The target is a hexapeptide repeat transferase protein from Desulfopila aestuarii, or possibly one domain of it. The site is a largely hydrophobic patch of strands, bordered by loops that carry acidic and basic residues.

Target sequence: MADVEVRGAVIGLRSVIGAGTTINDSVLMGNDYYGTENNDGKRIPPGIGRNCHIEKAIIDKNVSIGDNCYVSPEGKTDGDFSLFCIRDGVIVIPKGTIIAAGTTL

The binder is a nanobody, starting from: EVQLVESGGGLVQPGGSLRLSCTASGMTSSNNLMGWYRQAPGNQRELAATIFSGGSTDYADSVKGRFTISRDKNTVYLQMNSLKPEDTAVYYCHLLEFSARAGLQQYWGQGTQVTVSS

Predicted starting complex, target first:
Amino acid sequence: MADVEVRGAVIGLRSVIGAGTTINDSVLMGNDYYGTENNDGKRIPPGIGRNCHIEKAIIDKNVSIGDNCYVSPEGKTDGDFSLFCIRDGVIVIPKGTIIAAGTTL
Amino acid sequence: EVQLVESGGGLVQPGGSLRLSCTASGMTSSNNLMGWYRQAPGNQRELAATIFSGGSTDYADSVKGRFTISRDKNTVYLQMNSLKPEDTAVYYCHLLEFSARAGLQQYWGQGTQVTVSS
């Protein structure tokens, strides 16, 4: 876990977090399985990629987040969005959601 | 003020069943986890089961397949089947609330004893 910064967070079972990722004030629910066996262009495995920034978030089970993603409720009000919702100022990424690399939410 | 009220513990023979319940009052966040931790004498408190307000569940490996967690709004239930002596512990209701305003806030019940003995 070199170069991963975690502050004020709850990290669930079988969580995978890529190098360079920062996680602040968040809850990661964890995963039902590891997705480390294959990186060759098959399905994106559950876990959080490299060089992401995640804050004030609840990441539900089996979510896949690609490299270089930004996840924050900043600048948004509570409500429903296509890939997530915001409740009580917290961004919630639903179970099984796949977020492509380079996404800013 | 958040309060957690637990019930349903007791003495049961191996192979038996118990159902725990816990009602939370005073909750302020729609984002929350409710669940059960347990503590046997001389051991640290450990997770047994948890359920997210969004519905996702998780279980310790030692109880998976035997315990089922469920909730109805602010009341959480733990159905414990096929009980073993190693399940003997005090079971604590746990609430974790999360909001941008208040951050992460944890609350614990008083505990209910579960004893599994021949």

Residues are numbered sequentially along each chain, not by an antibody scheme. Every structure and outcome here is a computed prediction, untested by experiment. Each mutant is made from the best design so far, called the reference, and compared with it.

Problem: The first mutant carries T57F in CDR2 and F98L in CDR3. Binder T57 hydrogen bonds through its backbone to target K61, and binder F98 lies against target D25, S26, V27, K56, I58 and V90. Which is predicted to bind more tightly, this mutant or the starting design?

Solution: The mutant, which becomes the reference. Binder F57 keeps the backbone bond, and L98 touches target D25, I58 and V90. Leucine may fit this patch more comfortably, though either replacement could be responsible.

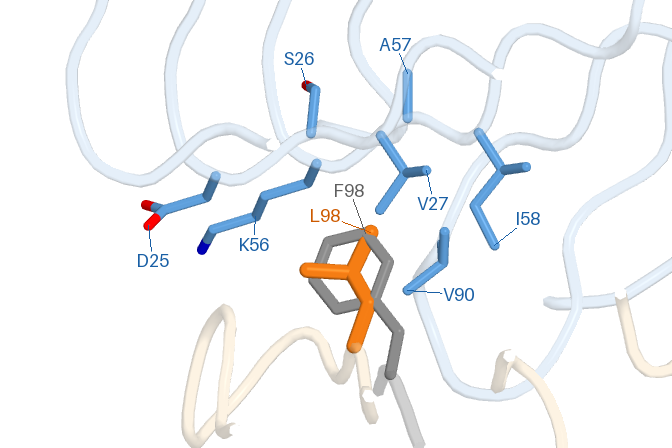
F98L beside target V27, I58 and V90, with the old side chain gray, the new one orange and target residues blue. These views use one predicted model apiece and draw its polar contacts as dashes; the text goes by what most predictions agree on, which may be fewer bonds.

Problem: Binder S29 in CDR1 grazes target D88, and binder A100 in CDR3 rests on target G89. Could you tell me whether S29Y with A100Y gains or loses predicted affinity?

Solution: Neither, so the reference stays. Binder Y29 leans on target D88, while Y100 contacts target K56, P73 and G89 and makes backbone hydrogen bonds to K56 and D88. Binder N31 loses touch with target V90. The added contacts at the rim apparently bring no net benefit.

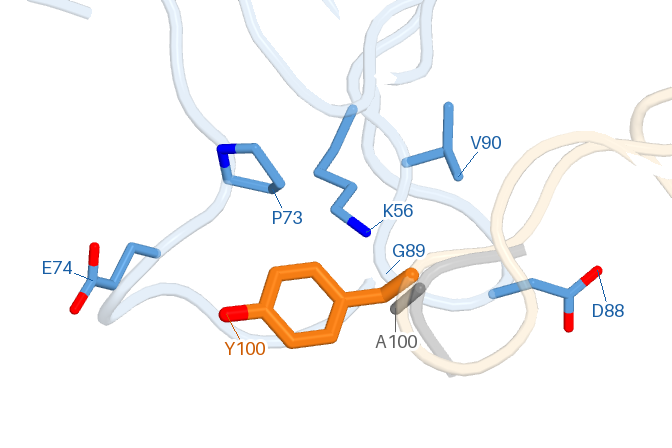
A100Y with target K56, P73, D88 and G89.

Problem: Binder D58 in CDR2 forms salt bridges with target R14 and K61, close to the like charge of target D32. Binder L98 touches target D25, I58 and V90. Should I expect D58V with L98D to boost binding?

Solution: No, expect a steep decline. The mutant has no reliable modelled placement and is dropped. A carboxylate among hydrophobic side chains and near target D25 is probably costly, but its effect cannot be separated from that of D58V.

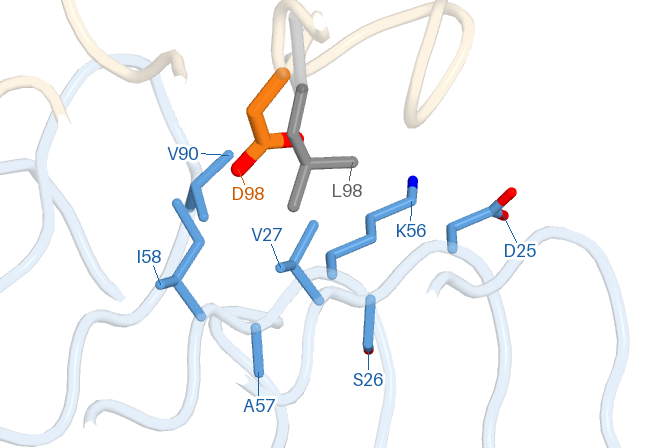
L98D laid onto the reference pose, with target D25, I58 and V90.

Problem: Binder N31 in CDR1 touches target I58 and V90 and hydrogen bonds to the backbone of target R87. Binder S56 in CDR2 hydrogen bonds to target D60 and contacts target K61. Compare a mutant carrying N31D and S56A with the reference: which is predicted to bind more tightly?

Solution: The reference, by a wide margin. The mutant's contacts are too uncertain to read. Alanine lacks the hydroxyl that bonds to target D60, and aspartate trades a hydrogen bond donor for a charge beside hydrophobic residues, so either could hurt.

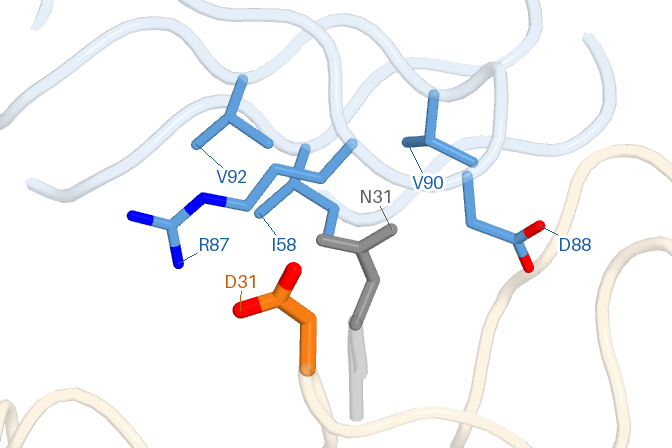
N31D with target I58, R87, D88 and V90.

Problem: This mutant combines N31L, F52Y, L96Q and S99M. Binder N31 meets target I58, R87 and V90, and binder F52 in CDR2 covers target M29, I58, D60 and V92. In CDR3, L96 touches target V10, and S99 brushes target D88 and V90. Does predicted affinity rise or fall?

Solution: It rises, and all four replacements enter the reference. Binder L31 gives up the hydrogen bond and nestles against target I58, R87, V90 and V92. Binder Y52 keeps target M29, I58 and D60, Q96 stays on target V10, and M99 only skims target V90.

Elsewhere, binder L47, L98 and L104 pick up target L13, A57 and V27 respectively, while binder S30 loses a hydrogen bond to target D88. Better hydrophobic packing is a plausible cause, but no single replacement can take the credit.

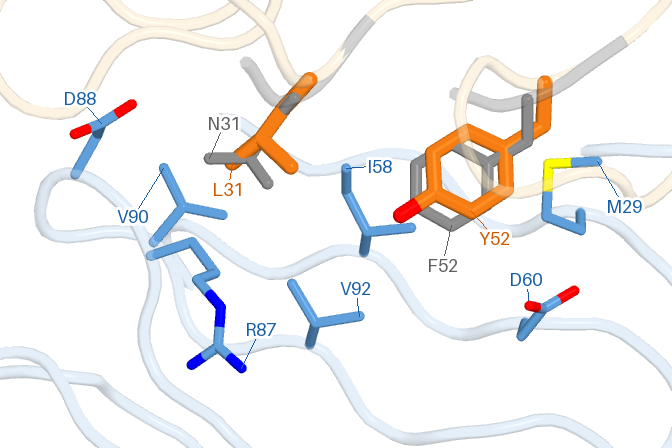
N31L and F52Y with target M29, I58, D60, R87, V90 and V92.

Problem: Binder D58 still pairs with target R14 and K61. Binder A100 rests on target G89 and makes a backbone hydrogen bond to target K56. Should I expect D58Y with A100R to strengthen binding?

Solution: No, expect it to weaken greatly, so neither is kept. No convincing complex emerges. Both new side chains are much larger, and either might crowd the target's loops.

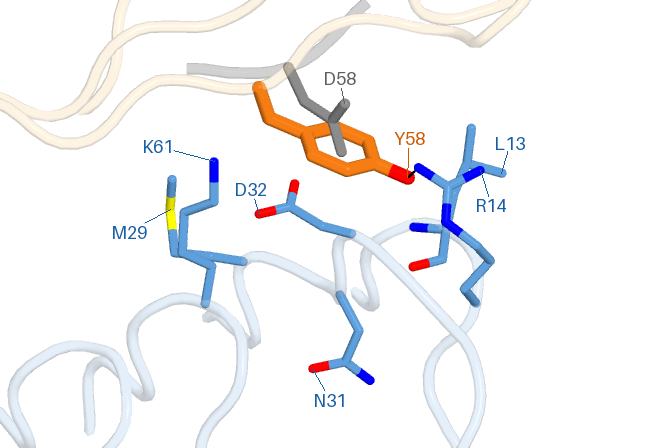
D58Y with target L13, R14, D32 and K61.

Problem: Binder Y59 in CDR2 lightly touches target L13 and R14, while binder L98 sits against target S26, A57, I58 and V90. Which should bind more tightly in the predictions, the mutant with Y59S and L98A or the reference?

Solution: The reference does, by far. The mutant cannot be placed with confidence. Alanine probably leaves a gap over the target's hydrophobic strands, although losing the tyrosine ring may also matter.

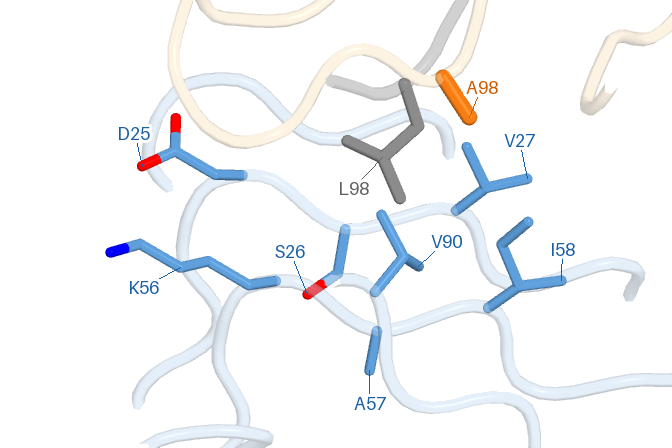
L98A with target S26, A57, I58 and V90.

Problem: Take Y52F, F57W, A100R and L104M together. Binder Y52 contacts target M29, I58 and D60, and the backbone of F57 bonds to target K61. In CDR3, A100 meets target K56 and G89, and L104 lies on target G8, A9, V10 and V27. Is affinity predicted to be gained or lost?

Solution: Lost, and heavily, so the reference stands. Without a dependable structure the cause stays open. A100R has now appeared in two poor mutants, which makes it suspect without isolating it.

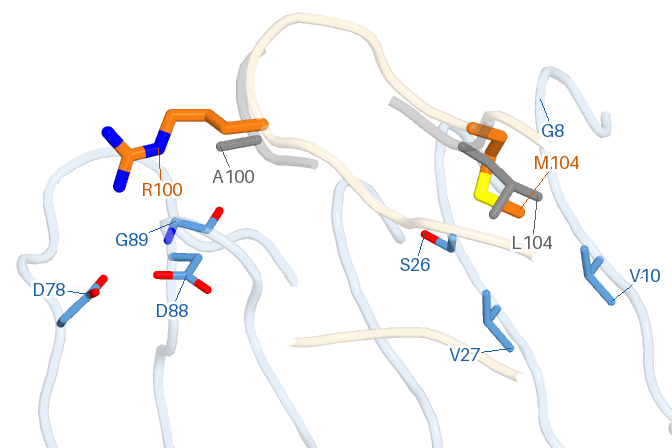
L104M and A100R with target G8, V10, V27, D88 and G89.

Problem: Binder L104 covers target G8, A9, V10 and V27. Should I expect L104N alone to boost binding?

Solution: No, a large decline is predicted, with no trustworthy pose, and leucine stays. Asparagine is similar in size but polar, which suggests that this patch needs a hydrophobic partner.

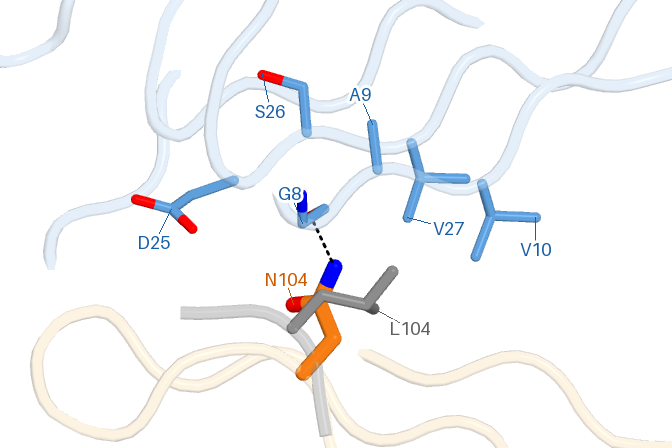
L104N with target G8, A9, V10 and V27.

Problem: Binder Y52 lies on target M29, I58 and D60, and binder L98 on target S26, A57, I58 and V90. Set Y52Q with L98V against the reference: which has the tighter predicted binding?

Solution: The reference, and the gap is large. How the mutant would sit is unclear. Both replacements remove hydrophobic bulk around target I58, which may undermine the centre of the interface.

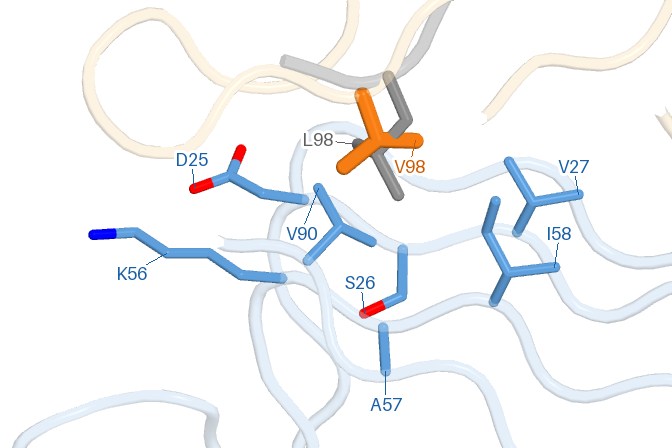
L98V with target S26, A57, I58 and V90.

Problem: Binder G103 in CDR3 makes only glancing contact with target D25. Could you tell me whether G103P gains or loses predicted affinity?

Solution: It loses a great deal and is discarded, with no well-defined complex. So slight a contact does not explain this. Proline restricts the backbone and may distort the loop that presents binder L98 and L104.

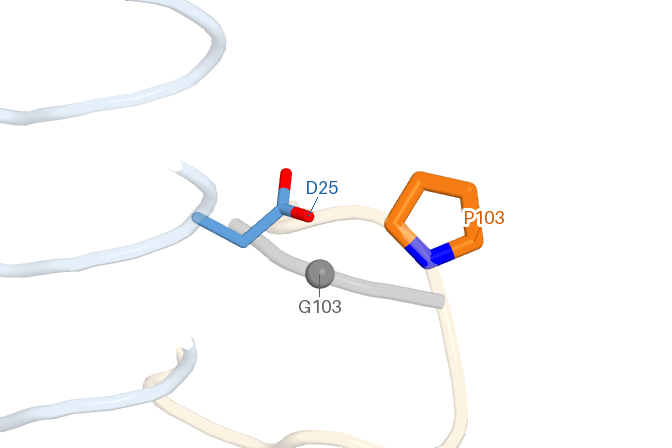
G103P with target D25.

Problem: Now L98V comes alone, replacing the leucine that touches target S26, A57, I58 and V90. Should I expect stronger binding?

Solution: No, expect a decline, though a smaller one than when Y52Q accompanies it. Binder V98 touches target V27, I58 and V90 but misses S26 and A57, and binder L104 loses target V27. The shorter, branched valine seems to fill this space less well, and leucine is retained.

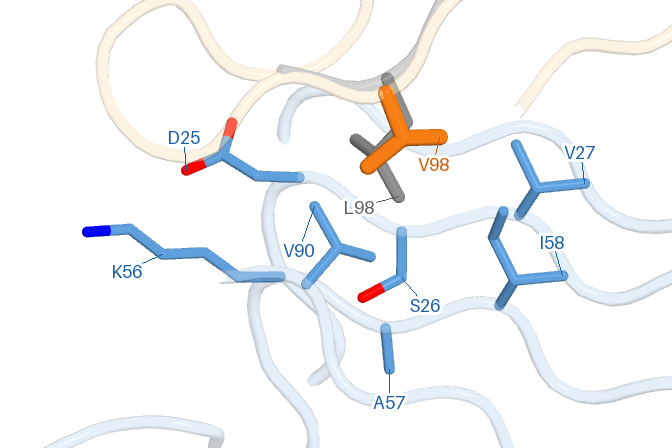
L98V with target S26, V27, A57, I58 and V90.

Problem: Binder L33 in CDR1 rests against target V27 and M29. Compare the L33I mutant with the reference: which is predicted to bind more tightly?

Solution: The L33I mutant, which becomes the reference. Binder I33 touches only target V27, so the contacts do not explain the gain. Isoleucine may better suit the local backbone while remaining hydrophobic.

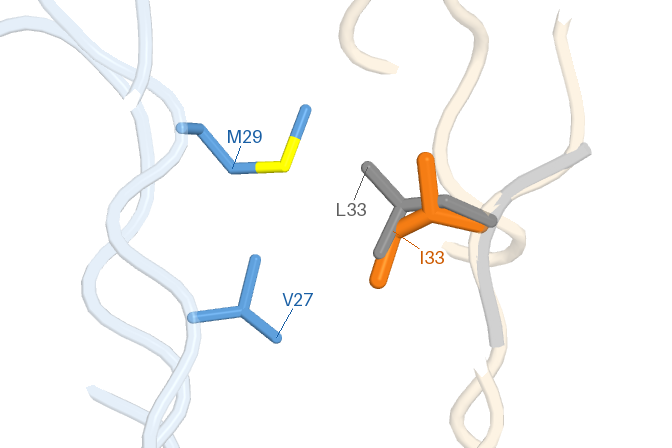
L33I with target V27 and M29.

Problem: Binder S30 in CDR1 just reaches target D88. Binder D58 touches target L13 and forms salt bridges with target R14 and K61, near the acidic target D32. Does S30R with D58M gain or lose predicted affinity?

Solution: It gains, and both replacements are carried forward. Binder R30 forms a salt bridge with target D88, despite the nearby positive charge of target R87. Binder M58 trades the old salt bridges for packing against target L13, G30, N31 and K61. Binder Y59 adds a backbone hydrogen bond to target R14, and binder L31 loses target V92.

The new ion pair, the methionine's packing or relief from repulsion by target D32 could each contribute.

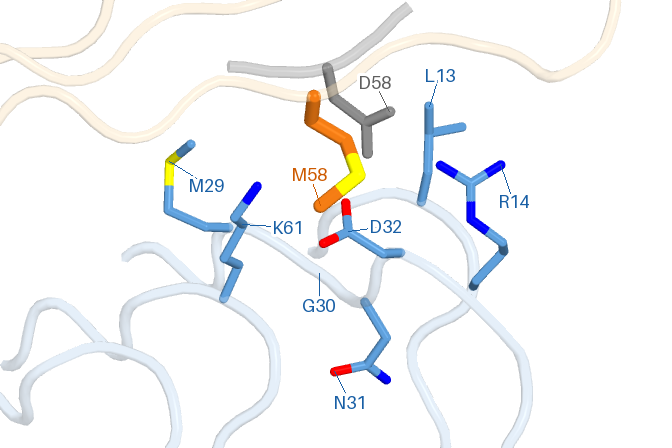
D58M with target L13, R14, G30, N31, D32 and K61.

Problem: Binder Y52 spans target M29, I58 and D60. Should I expect Y52I to improve binding?

Solution: No, a decline is likely, and tyrosine stays. Binder I52 reaches only target M29. Binder L98 gains target D25, but R30 loses its salt bridge to target D88, and S56 no longer presses on target K61. A ring probably spans this surface better than a short aliphatic chain.

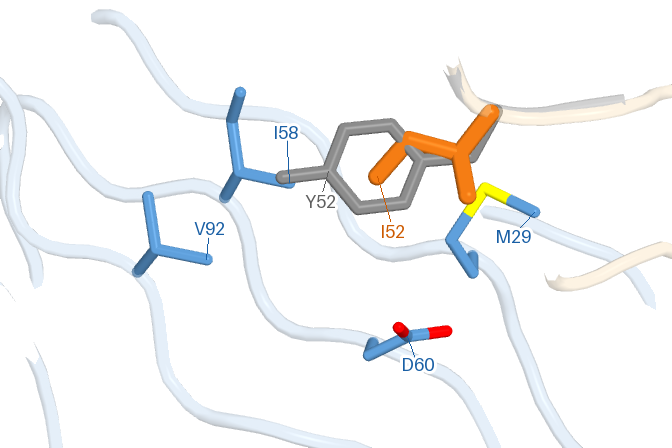
Y52I with target M29, I58, D60 and V92.

Problem: Binder S56 hydrogen bonds to target D60 and touches target K61, and binder M58 lies among target L13, G30, N31 and K61. Which is predicted to hold the target more tightly, the mutant with S56Q and M58H or the reference?

Solution: The reference, by a long way. The mutant finds no credible placement. Glutamine may be too long to reproduce serine's hydrogen bond, and histidine may be too rigid or polar to stand in for methionine.

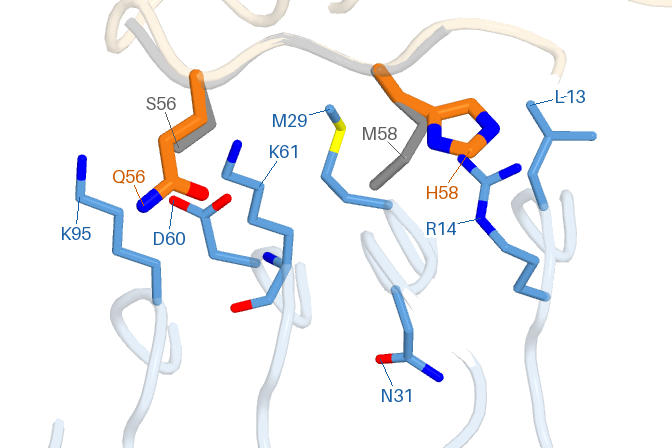
M58H and S56Q laid onto the reference pose, with target L13, N31, D60 and K61.

Problem: Binder L31 contacts target I58, R87 and V90, and binder L98 contacts target A57, I58 and V90. Could you tell me whether L31V with L98W raises or lowers predicted affinity?

Solution: It lowers it sharply, and neither is kept. The modelled complex is unreliable. Tryptophan may overfill the space and valine may fall short of the target, but their effects are not separated.

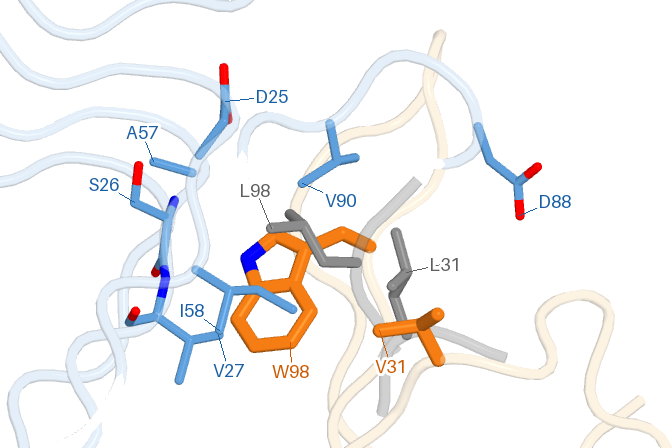
L98W and L31V laid onto the reference pose, with target A57, I58, D88 and V90.

The best design overall carries S30R, N31L, L33I, F52Y, T57F, D58M, L96Q, F98L and S99M. It is predicted to bind far better than the starting design, with a confidently modelled interface.

Final sequence: EVQLVESGGGLVQPGGSLRLSCTASGMTSRLNIMGWYRQAPGNQRELAATIYSGGSFMYADSVKGRFTISRDKNTVYLQMNSLKPEDTAVYYCHLQELMARAGLQQYWGQGTQVTVSS

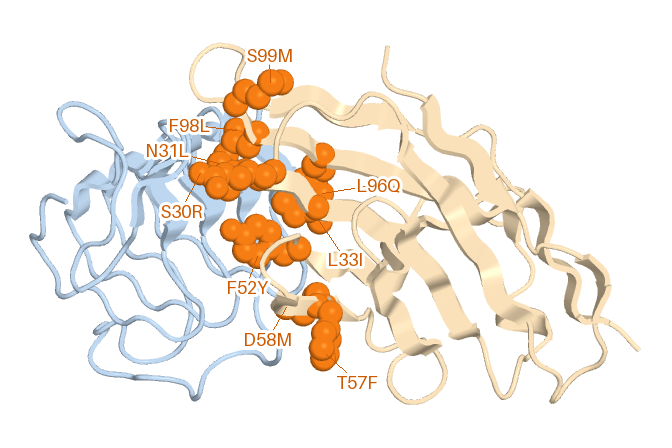
The final complex, with the target pale blue, the binder pale orange and side chains that differ from the start as orange spheres.

The predictions favor well-fitted hydrophobic side chains over the target's strands. Binder L31 and L98 share target I58 and V90, binder I33 meets target V27 and M29 in the final complex, and binder L104 covers the patch around target V10. Single replacements give the firmest evidence, favoring leucine at binder positions 98 and 104, isoleucine at 33, an aromatic ring at 52 and glycine over proline at 103.

At the rim, the favored binder has arginine at 30 facing target D88, serine at 56 bonded to target D60, methionine at 58 against target L13 and K61, and a small alanine at 100. These preferences are less certain because they come from combined replacements. The backbones of binder F57, Y59 and A100 add hydrogen bonds, while in the framework L47 touches target L13 and D61 pairs with target R14.

The predictions argue against asparagine at binder position 104, proline at 103, and shorter side chains at 52 or 98. On weaker evidence, they also discourage aspartate at 31 or 98, tryptophan at 98, arginine at 100 and giving up serine at 56.